Stepwise mutation of a minibinder against TsaE

The target was the tRNA threonylcarbamoyladenosine biosynthesis protein TsaE from Alphaproteobacteria, and the binder had 76 residues. All structures and outcomes here were computed, not measured.

Target sequence: MTMKINIENQSQTELCAQRIAHISQPGDVIALYGDLGVGKSVFSRAFIRELTTDDEEVPSPTFTLVQIYEAEASEIYHFDMYRLESPDDALELGIEEAFSDGVSLIEWPSKLGNYLPWDCLNIEIAPGADDTSRVITLSSQGQWMSRLEEINFD

Starting design: GIAVVVLAGRFVAVVLYERGRPVRTFVIFRELVRPGASPREIYELVRREQGLPERPYRFRLERARSMLAVRRSRRQ

The predicted pose of the binder on its target:
């Protein structure tokens, strides 16, 4: 099951991220795909700020494999697996507890191999027709698609 | 305050505290840090790479098996 959202500008990427964050619950895993420069950092910052504060500092986690934010409702895990050399190393990073108890946003999720939950939300950000436009594709084998039906992404 | 936690395998965690509570954690490869680096040196590496402002902090060094243990030690 797949949903596509046409994005005209950065503000629409932020709004999309905020709406998905708003319905996120402990135990949720969101896998974020896309090439460098496509807007993953814009998405991630808006997602995390929706769950924490409007002025939260959300630096890129490419240097750090994990950044953990202590929000009131849950811990928010921002993973960037680009530098991960083996999926088994992710166990030391605490993915089992993160995927059980926290809200996880994962960049470069293919690096996790079989550790990526089958029922996660997959989000792909791809270039659109113009320099500022994107296409965001949402897909999941789990319950995410029915949860997303209640959201207006306008 | 800041706790730098050396994990058993390949990583080190930097835990930031505000008013006695953990608020942010960063995890990096331990290999990026020279042997014998102080907790302050490890934090400064993360701070500079993340573009975060300088702040006066108290530092301590800890050890844990994994992030699971780090999380358990911070819960009360």
């Amino acid at each position: 099951m797949t949903m596509k959202i046409n994005i005209e500008n950065q503000s629409q990427t932020e709004l999309c991220a905020q709406r998905i964050a708003h319905i996120s619950q402990p135990g949720d895993v969101i896998a974020l795909y896309g090439d460098l420069g496509v807007g993953k950092s814009v998405f991630s910052r808006a997602f995390i700020r929706e769950l924490t504060t409007d002025d939260e500092e959300v630096p890129s986690p490419t240097f750090t494999l994990v950044q953990i934010y202590e929000a009131e409702a849950s811990e928010i895990y921002h993973f960037d697996m680009y530098r991960l050399e083996s999926p088994d190393d992710a166990l030391e990073l605490g993915i089992e507890e993160a995927f059980s108890d926290g809200v996880s946003l994962i960049e470069w999720p293919s690096k996790l191999g079989n550790y990526l939950p089958w029922d996660c939300l997959n989000i792909e950000i791809a270039p659109g027709a113009d320099d500022t436009s994107r296409v965001i594709t949402l897909s999941s084998q789990g319950q995410w698609m029915s949860r997303l039906e209640e959201i207006n992404f306008d | 305050g800041i706790a730098v936690v050396v994990l058993a395998g390949r990583f080190v965690a930097v835990v930031l505290y505000e008013r006695g509570r953990p608020v942010r954690t960063f995890v990096i490869f331990r290999e990026l840090v020279r042997p014998g680096a102080s907790p302050r040196e490890i934090y400064e590496l993360v701070r500079r790479e993340q573009g975060l402002p300088e702040r006066p902090y108290r530092f301590r060094l800890e050890r844990a098996r994994s992030m699971l243990a780090v999380r358990r030690s911070r819960r009360q």

The binder's third strand paired with the target strand running from Leu65 to Glu70. Around this seam, nonpolar binder side chains covered target Phe63, Leu65 and Leu93, while binder Arg10, Arg24 and Arg71 met acidic residues.

The first step put serine in place of Gln50, a residue of the binder's first helix that touched target Pro59 and hydrogen bonded to target Gln67. The variant came out ahead in the prediction and became the template, the design on which further mutations were made. Ser50 kept only the proline contact, so the contacts did not explain the gain.

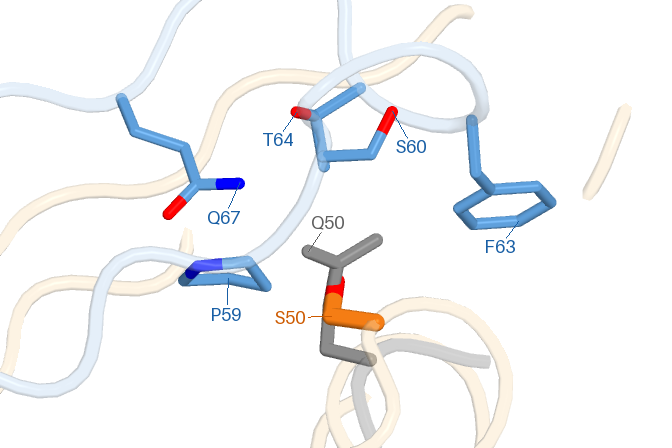
Serine (orange) in place of Gln50 (gray), with target Pro59, Phe63, Thr64 and Gln67 in blue. These views use one predicted model apiece and draw its polar contacts as dashes; the text follows the consensus of the predictions, so the two can differ.

Next came methionine in place of Arg10 and glutamate in place of Arg24. From a loop, Arg10 formed salt bridges with target Glu85, Asp89 and Glu92; from the third strand, Arg24 paired with target Glu56 and hydrogen bonded to target Glu57, Gln67 and Tyr69. This variant scored far below the template and could not be placed reliably. Removing two positive charges and adding a negative one probably suited the acidic surface poorly.

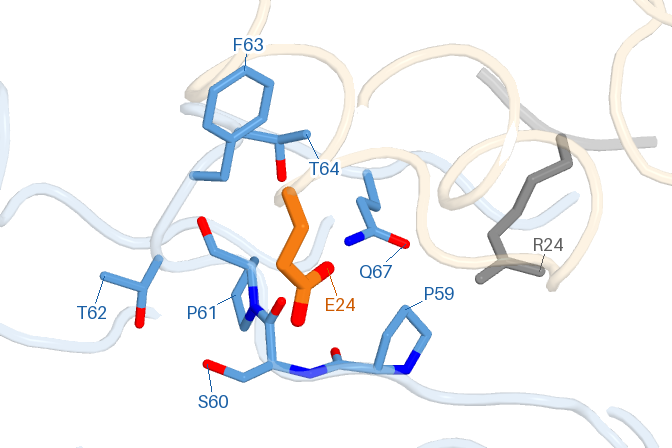
Glutamate in place of Arg24, overlaid on the template's pose, with target Pro59 to Thr64 and Gln67.

Methionine in place of Arg24 was then combined with leucine in place of Arg71, which reached from the second helix to target Tyr77 and the backbone of target Leu93 and Gly94. The pair fell far behind in the prediction. The binder shifted, Met24 lay against target Gln67 and Tyr69 without the arginine's polar bonds, and Leu71 found no lasting partner. Either loss could have been responsible.

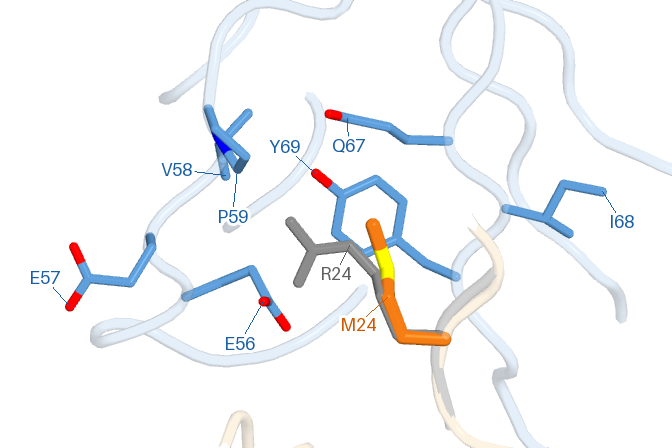
Methionine in place of Arg24, near target Glu56, Glu57, Gln67 and Tyr69.

Asparagine went in place of Pro22, a third-strand residue that only grazed target Glu70. The result scored far below the template. Asn22 made equally little contact, although binder Arg75 lost its salt bridge to target Asp101. Proline restricts the backbone and may have helped hold the strand in shape.

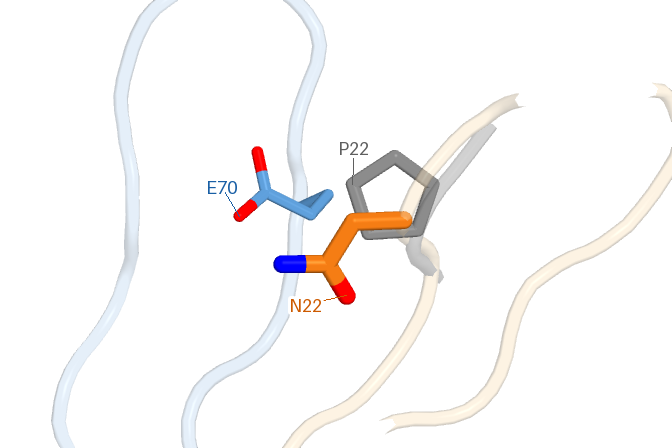
Asparagine in place of Pro22, beside target Glu70.

The following step placed glutamate in place of Leu45, which rested on target Phe63 from the first helix. It scored about level with the template and was not kept. Glu45 still touched the ring, perhaps through the nonpolar stem of its side chain.

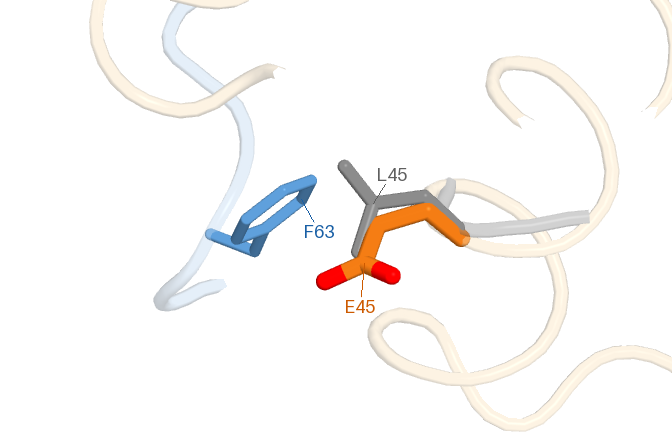
Glutamate in place of Leu45, beside target Phe63.

Asparagine was tried in place of Pro53, a loop residue lying against target Glu57. The prediction put it far behind. Asn53 added hydrogen bonds to that glutamate, but the binder moved, losing a backbone bond to target Glu70 and some packing on target Leu93 and Glu97. The loop's stiffness may have been worth more than the new bonds.

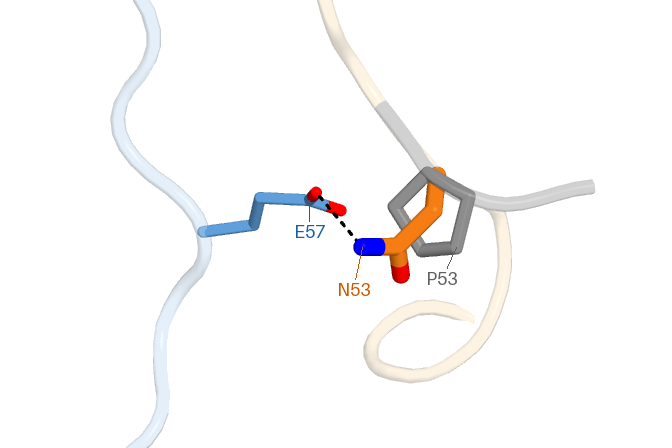
Asparagine in place of Pro53, beside target Glu57.

Tyrosine then went in place of Arg71, which touched target Tyr77 and bonded to the backbone of target Leu93 and Gly94. This mutation scored above the template and was carried forward. Tyr71 kept the bond to Leu93 and lay against target Ile68, Gly94 and Glu97, while binder Arg72 gained a salt bridge to that glutamate. A broad ring with a hydrogen-bonding tip seemed to suit this partly nonpolar patch.

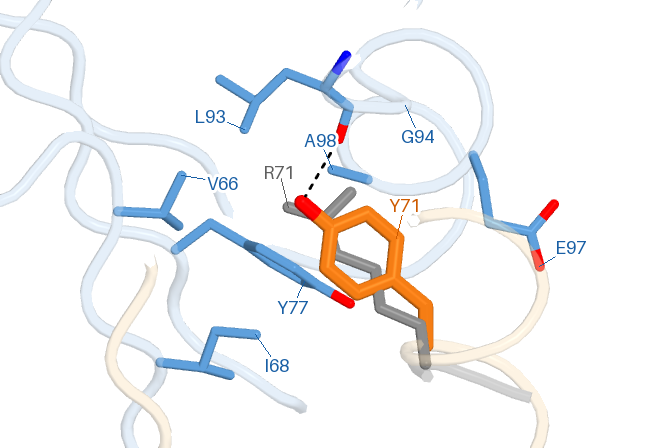
Tyrosine in place of Arg71, among target Ile68, Tyr77, Leu93, Gly94 and Glu97.

One helical turn along, leucine was put in place of Arg74, which touched target Ile68 and formed salt bridges with target Glu70 and Glu75. The variant came out far behind in the prediction. Leu74 had no consistent contact and the binder sat differently, suggesting that the salt bridges had helped position this template.

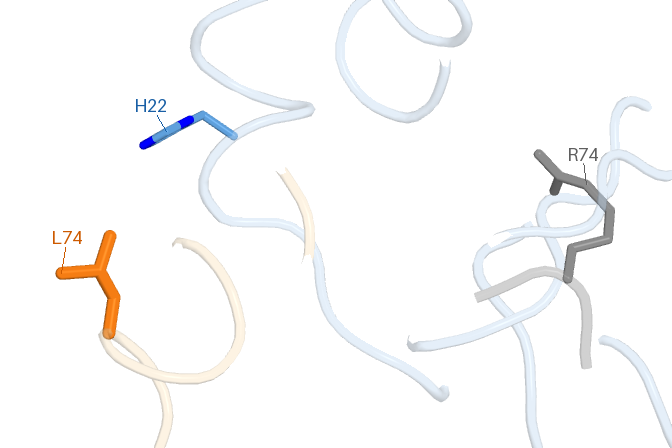
Leucine in place of Arg74, with the template overlaid on the variant's pose and target His22 drawn.

Leucine in place of Phe11 came together with alanine in place of Phe29. On the second strand, Phe11 touched target Leu65, Glu92 and Leu93; on the third, Phe29 touched target Leu65, Arg83 and Leu84. Together they scored far below the template. Neither new residue reached Leu65, and Ala29 held no regular contact at all. Uncovering that leucine was a likely cost, though the two mutations were not separated.

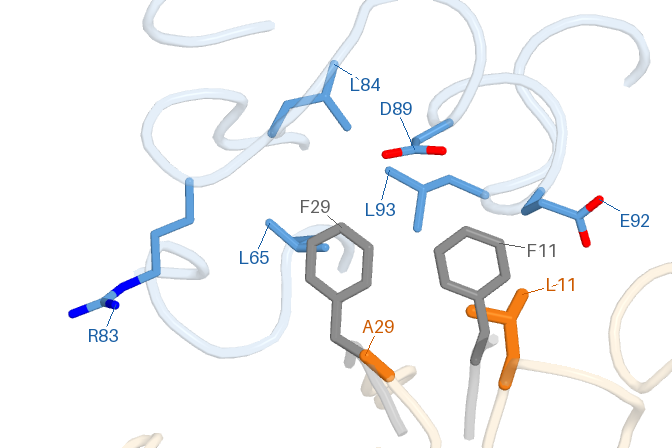
Leucine in place of Phe11 and alanine in place of Phe29, near target Leu65, Arg83, Glu92 and Leu93.

Another step paired phenylalanine in place of Thr25 with threonine in place of Leu45. Thr25 met target Ile68 through both packing and backbone pairing, and Leu45 touched target Phe63. The prediction left this variant far behind, with no dependable binding geometry. Since position 45 had tolerated glutamate, a bulky ring crowding the paired strands was the likelier cause, but this remained unproven.

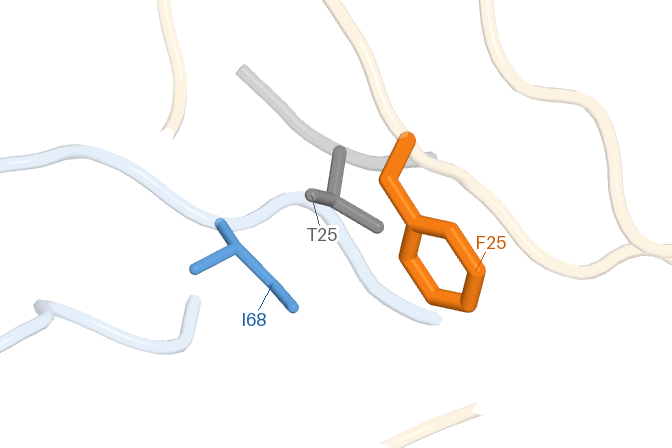
Phenylalanine in place of Thr25, beside target Ile68.

Glutamine was then restored in place of Ser50, whose sole partner was target Pro59. The two designs scored about the same, and serine stayed. Gln50 regained its hydrogen bond to target Gln67 and touched target Thr64, while binder Arg72 lost its salt bridge. Serine's earlier advantage apparently depended on the surrounding sequence.

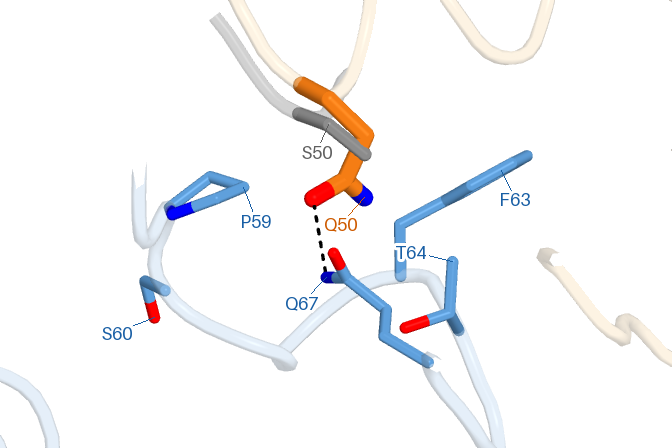
Glutamine in place of Ser50, near target Pro59, Thr64 and Gln67.

Phenylalanine went in place of Val27, which paired its backbone with target Leu65 and Val66 and packed against the latter. It scored far below the template. Phe27 kept the pairing and also reached target Ile68 and Leu93, though the salt bridge from binder Arg72 disappeared. The ring may have been too large for the seam, but the contacts gave no clear explanation.

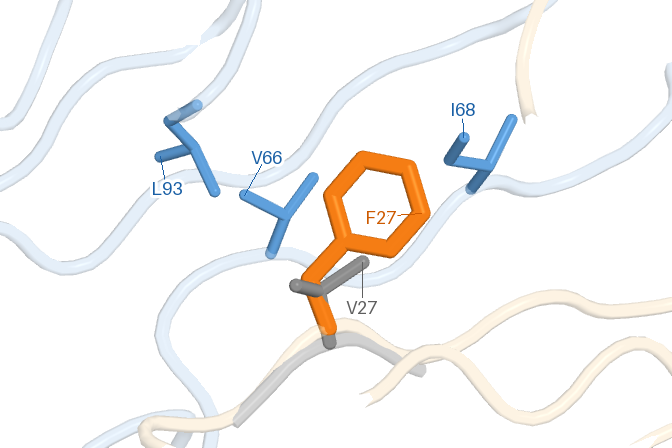
Phenylalanine in place of Val27, among target Val66, Ile68 and Leu93.

Asparagine in place of Pro22, still at the fringe of target Glu70, was repeated on the template carrying Tyr71. Again it came out far behind in the prediction. Local contact hardly changed, but binder Arg24 lost its hydrogen bond to target Tyr69 and binder Arg72 its salt bridge, consistent with an indirect, structural role for the proline.

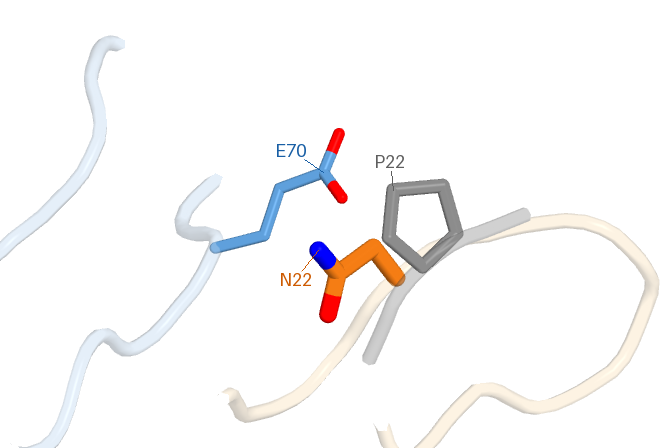
Asparagine in place of Pro22, next to target Glu70.

Phenylalanine in place of Ile28 was combined with histidine in place of Leu52. Ile28 touched target Phe63 and Thr64 from the third strand, and Leu52 touched target Glu57 from a loop. The outcome was essentially a tie, leaving the template unchanged. Phe28 kept only Phe63, His52 had no settled partner, and binder Glu49 gained a hydrogen bond to target Thr62. Small gains and losses may have cancelled.

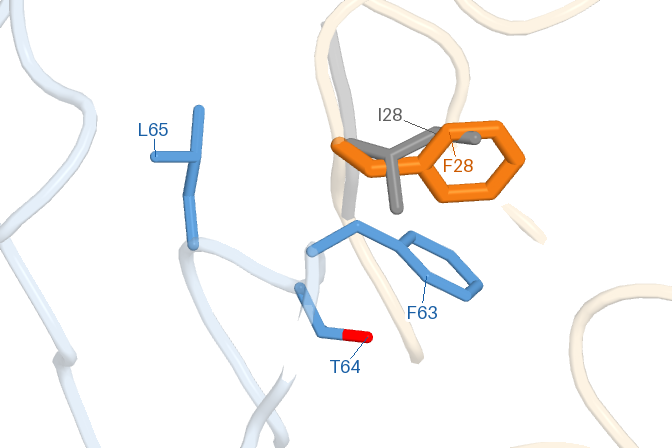
Phenylalanine in place of Ile28, near target Phe63, Thr64 and Leu65.

Serine was put in place of Tyr71, which spanned target Ile68, Gly94 and Glu97 and bonded to the backbone of target Leu93. The mutation scored below the template. Ser71 maintained none of these contacts, suggesting that a hydroxyl was of little use without the ring's reach and surface.

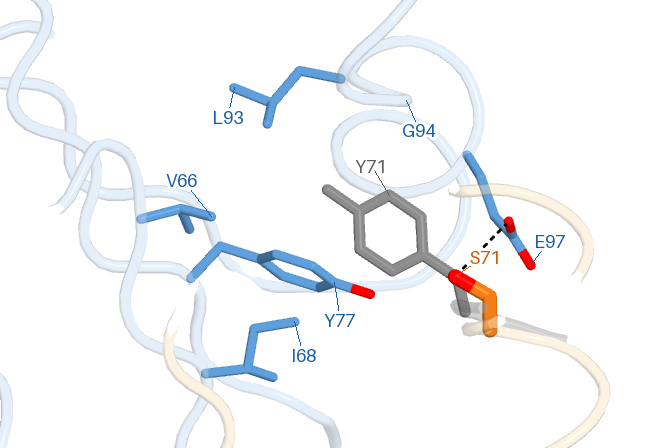
Serine in place of Tyr71, with target Ile68, Leu93, Gly94 and Glu97.

In the second helix, alanine in place of Leu68 was paired with leucine in place of Arg74. Leu68 had touched target Glu97, and Arg74 target Ile68, Glu70 and Glu75. This combination came out ahead in the prediction, and both mutations were kept. Ala68 still met Glu97, Leu74 lay against target Ile68 and Glu75, and binder Tyr71 added packing on target Leu93 and Ala98. Leu74 alone had fared very poorly, so the smaller residue at binder position 68 may have let the helix settle where the leucine could pack. Ala68 was never tested by itself.

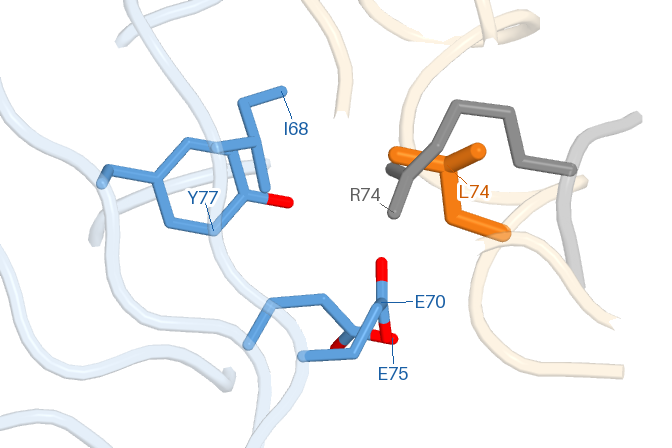
Leucine in place of Arg74, near target Ile68, Glu70, Glu75 and Tyr77.

That variant was the best overall. It carried Ser50, Ala68, Tyr71 and Leu74, scored far above the starting design, and had a confidently predicted interface.

Final design: GIAVVVLAGRFVAVVLYERGRPVRTFVIFRELVRPGASPREIYELVRRESGLPERPYRFRLERARSMAAVYRSLRQ

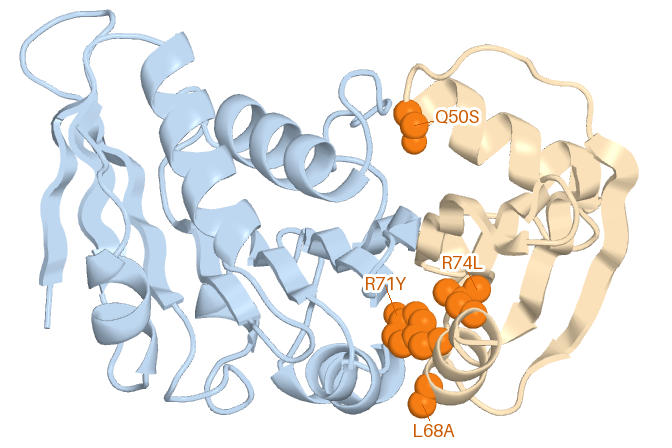
The final complex, with the target pale blue, the binder pale orange and side chains that differ from the start as orange spheres.

Overall, the predictions favored a binder strand paired with target Leu65 to Ile68, with compact residues at binder positions 25 and 27. They favored keeping binder Phe11 and Phe29 over target Leu65, and binder Arg10 and Arg24 against the acidic patches, although these were only mutated in pairs. On the second helix, tyrosine did best at 71, and leucine suited 74 only alongside alanine at 68, with binder Arg72 and Arg75 meeting target Glu97 and Asp101. Binder positions 28, 45, 50 and 52 allowed some variation. The predictions argued against aromatic bulk at 25 or 27, stripping charge from 10 and 24, and exchanging binder Pro22 or Pro53 for asparagine, even where a mutation added contacts.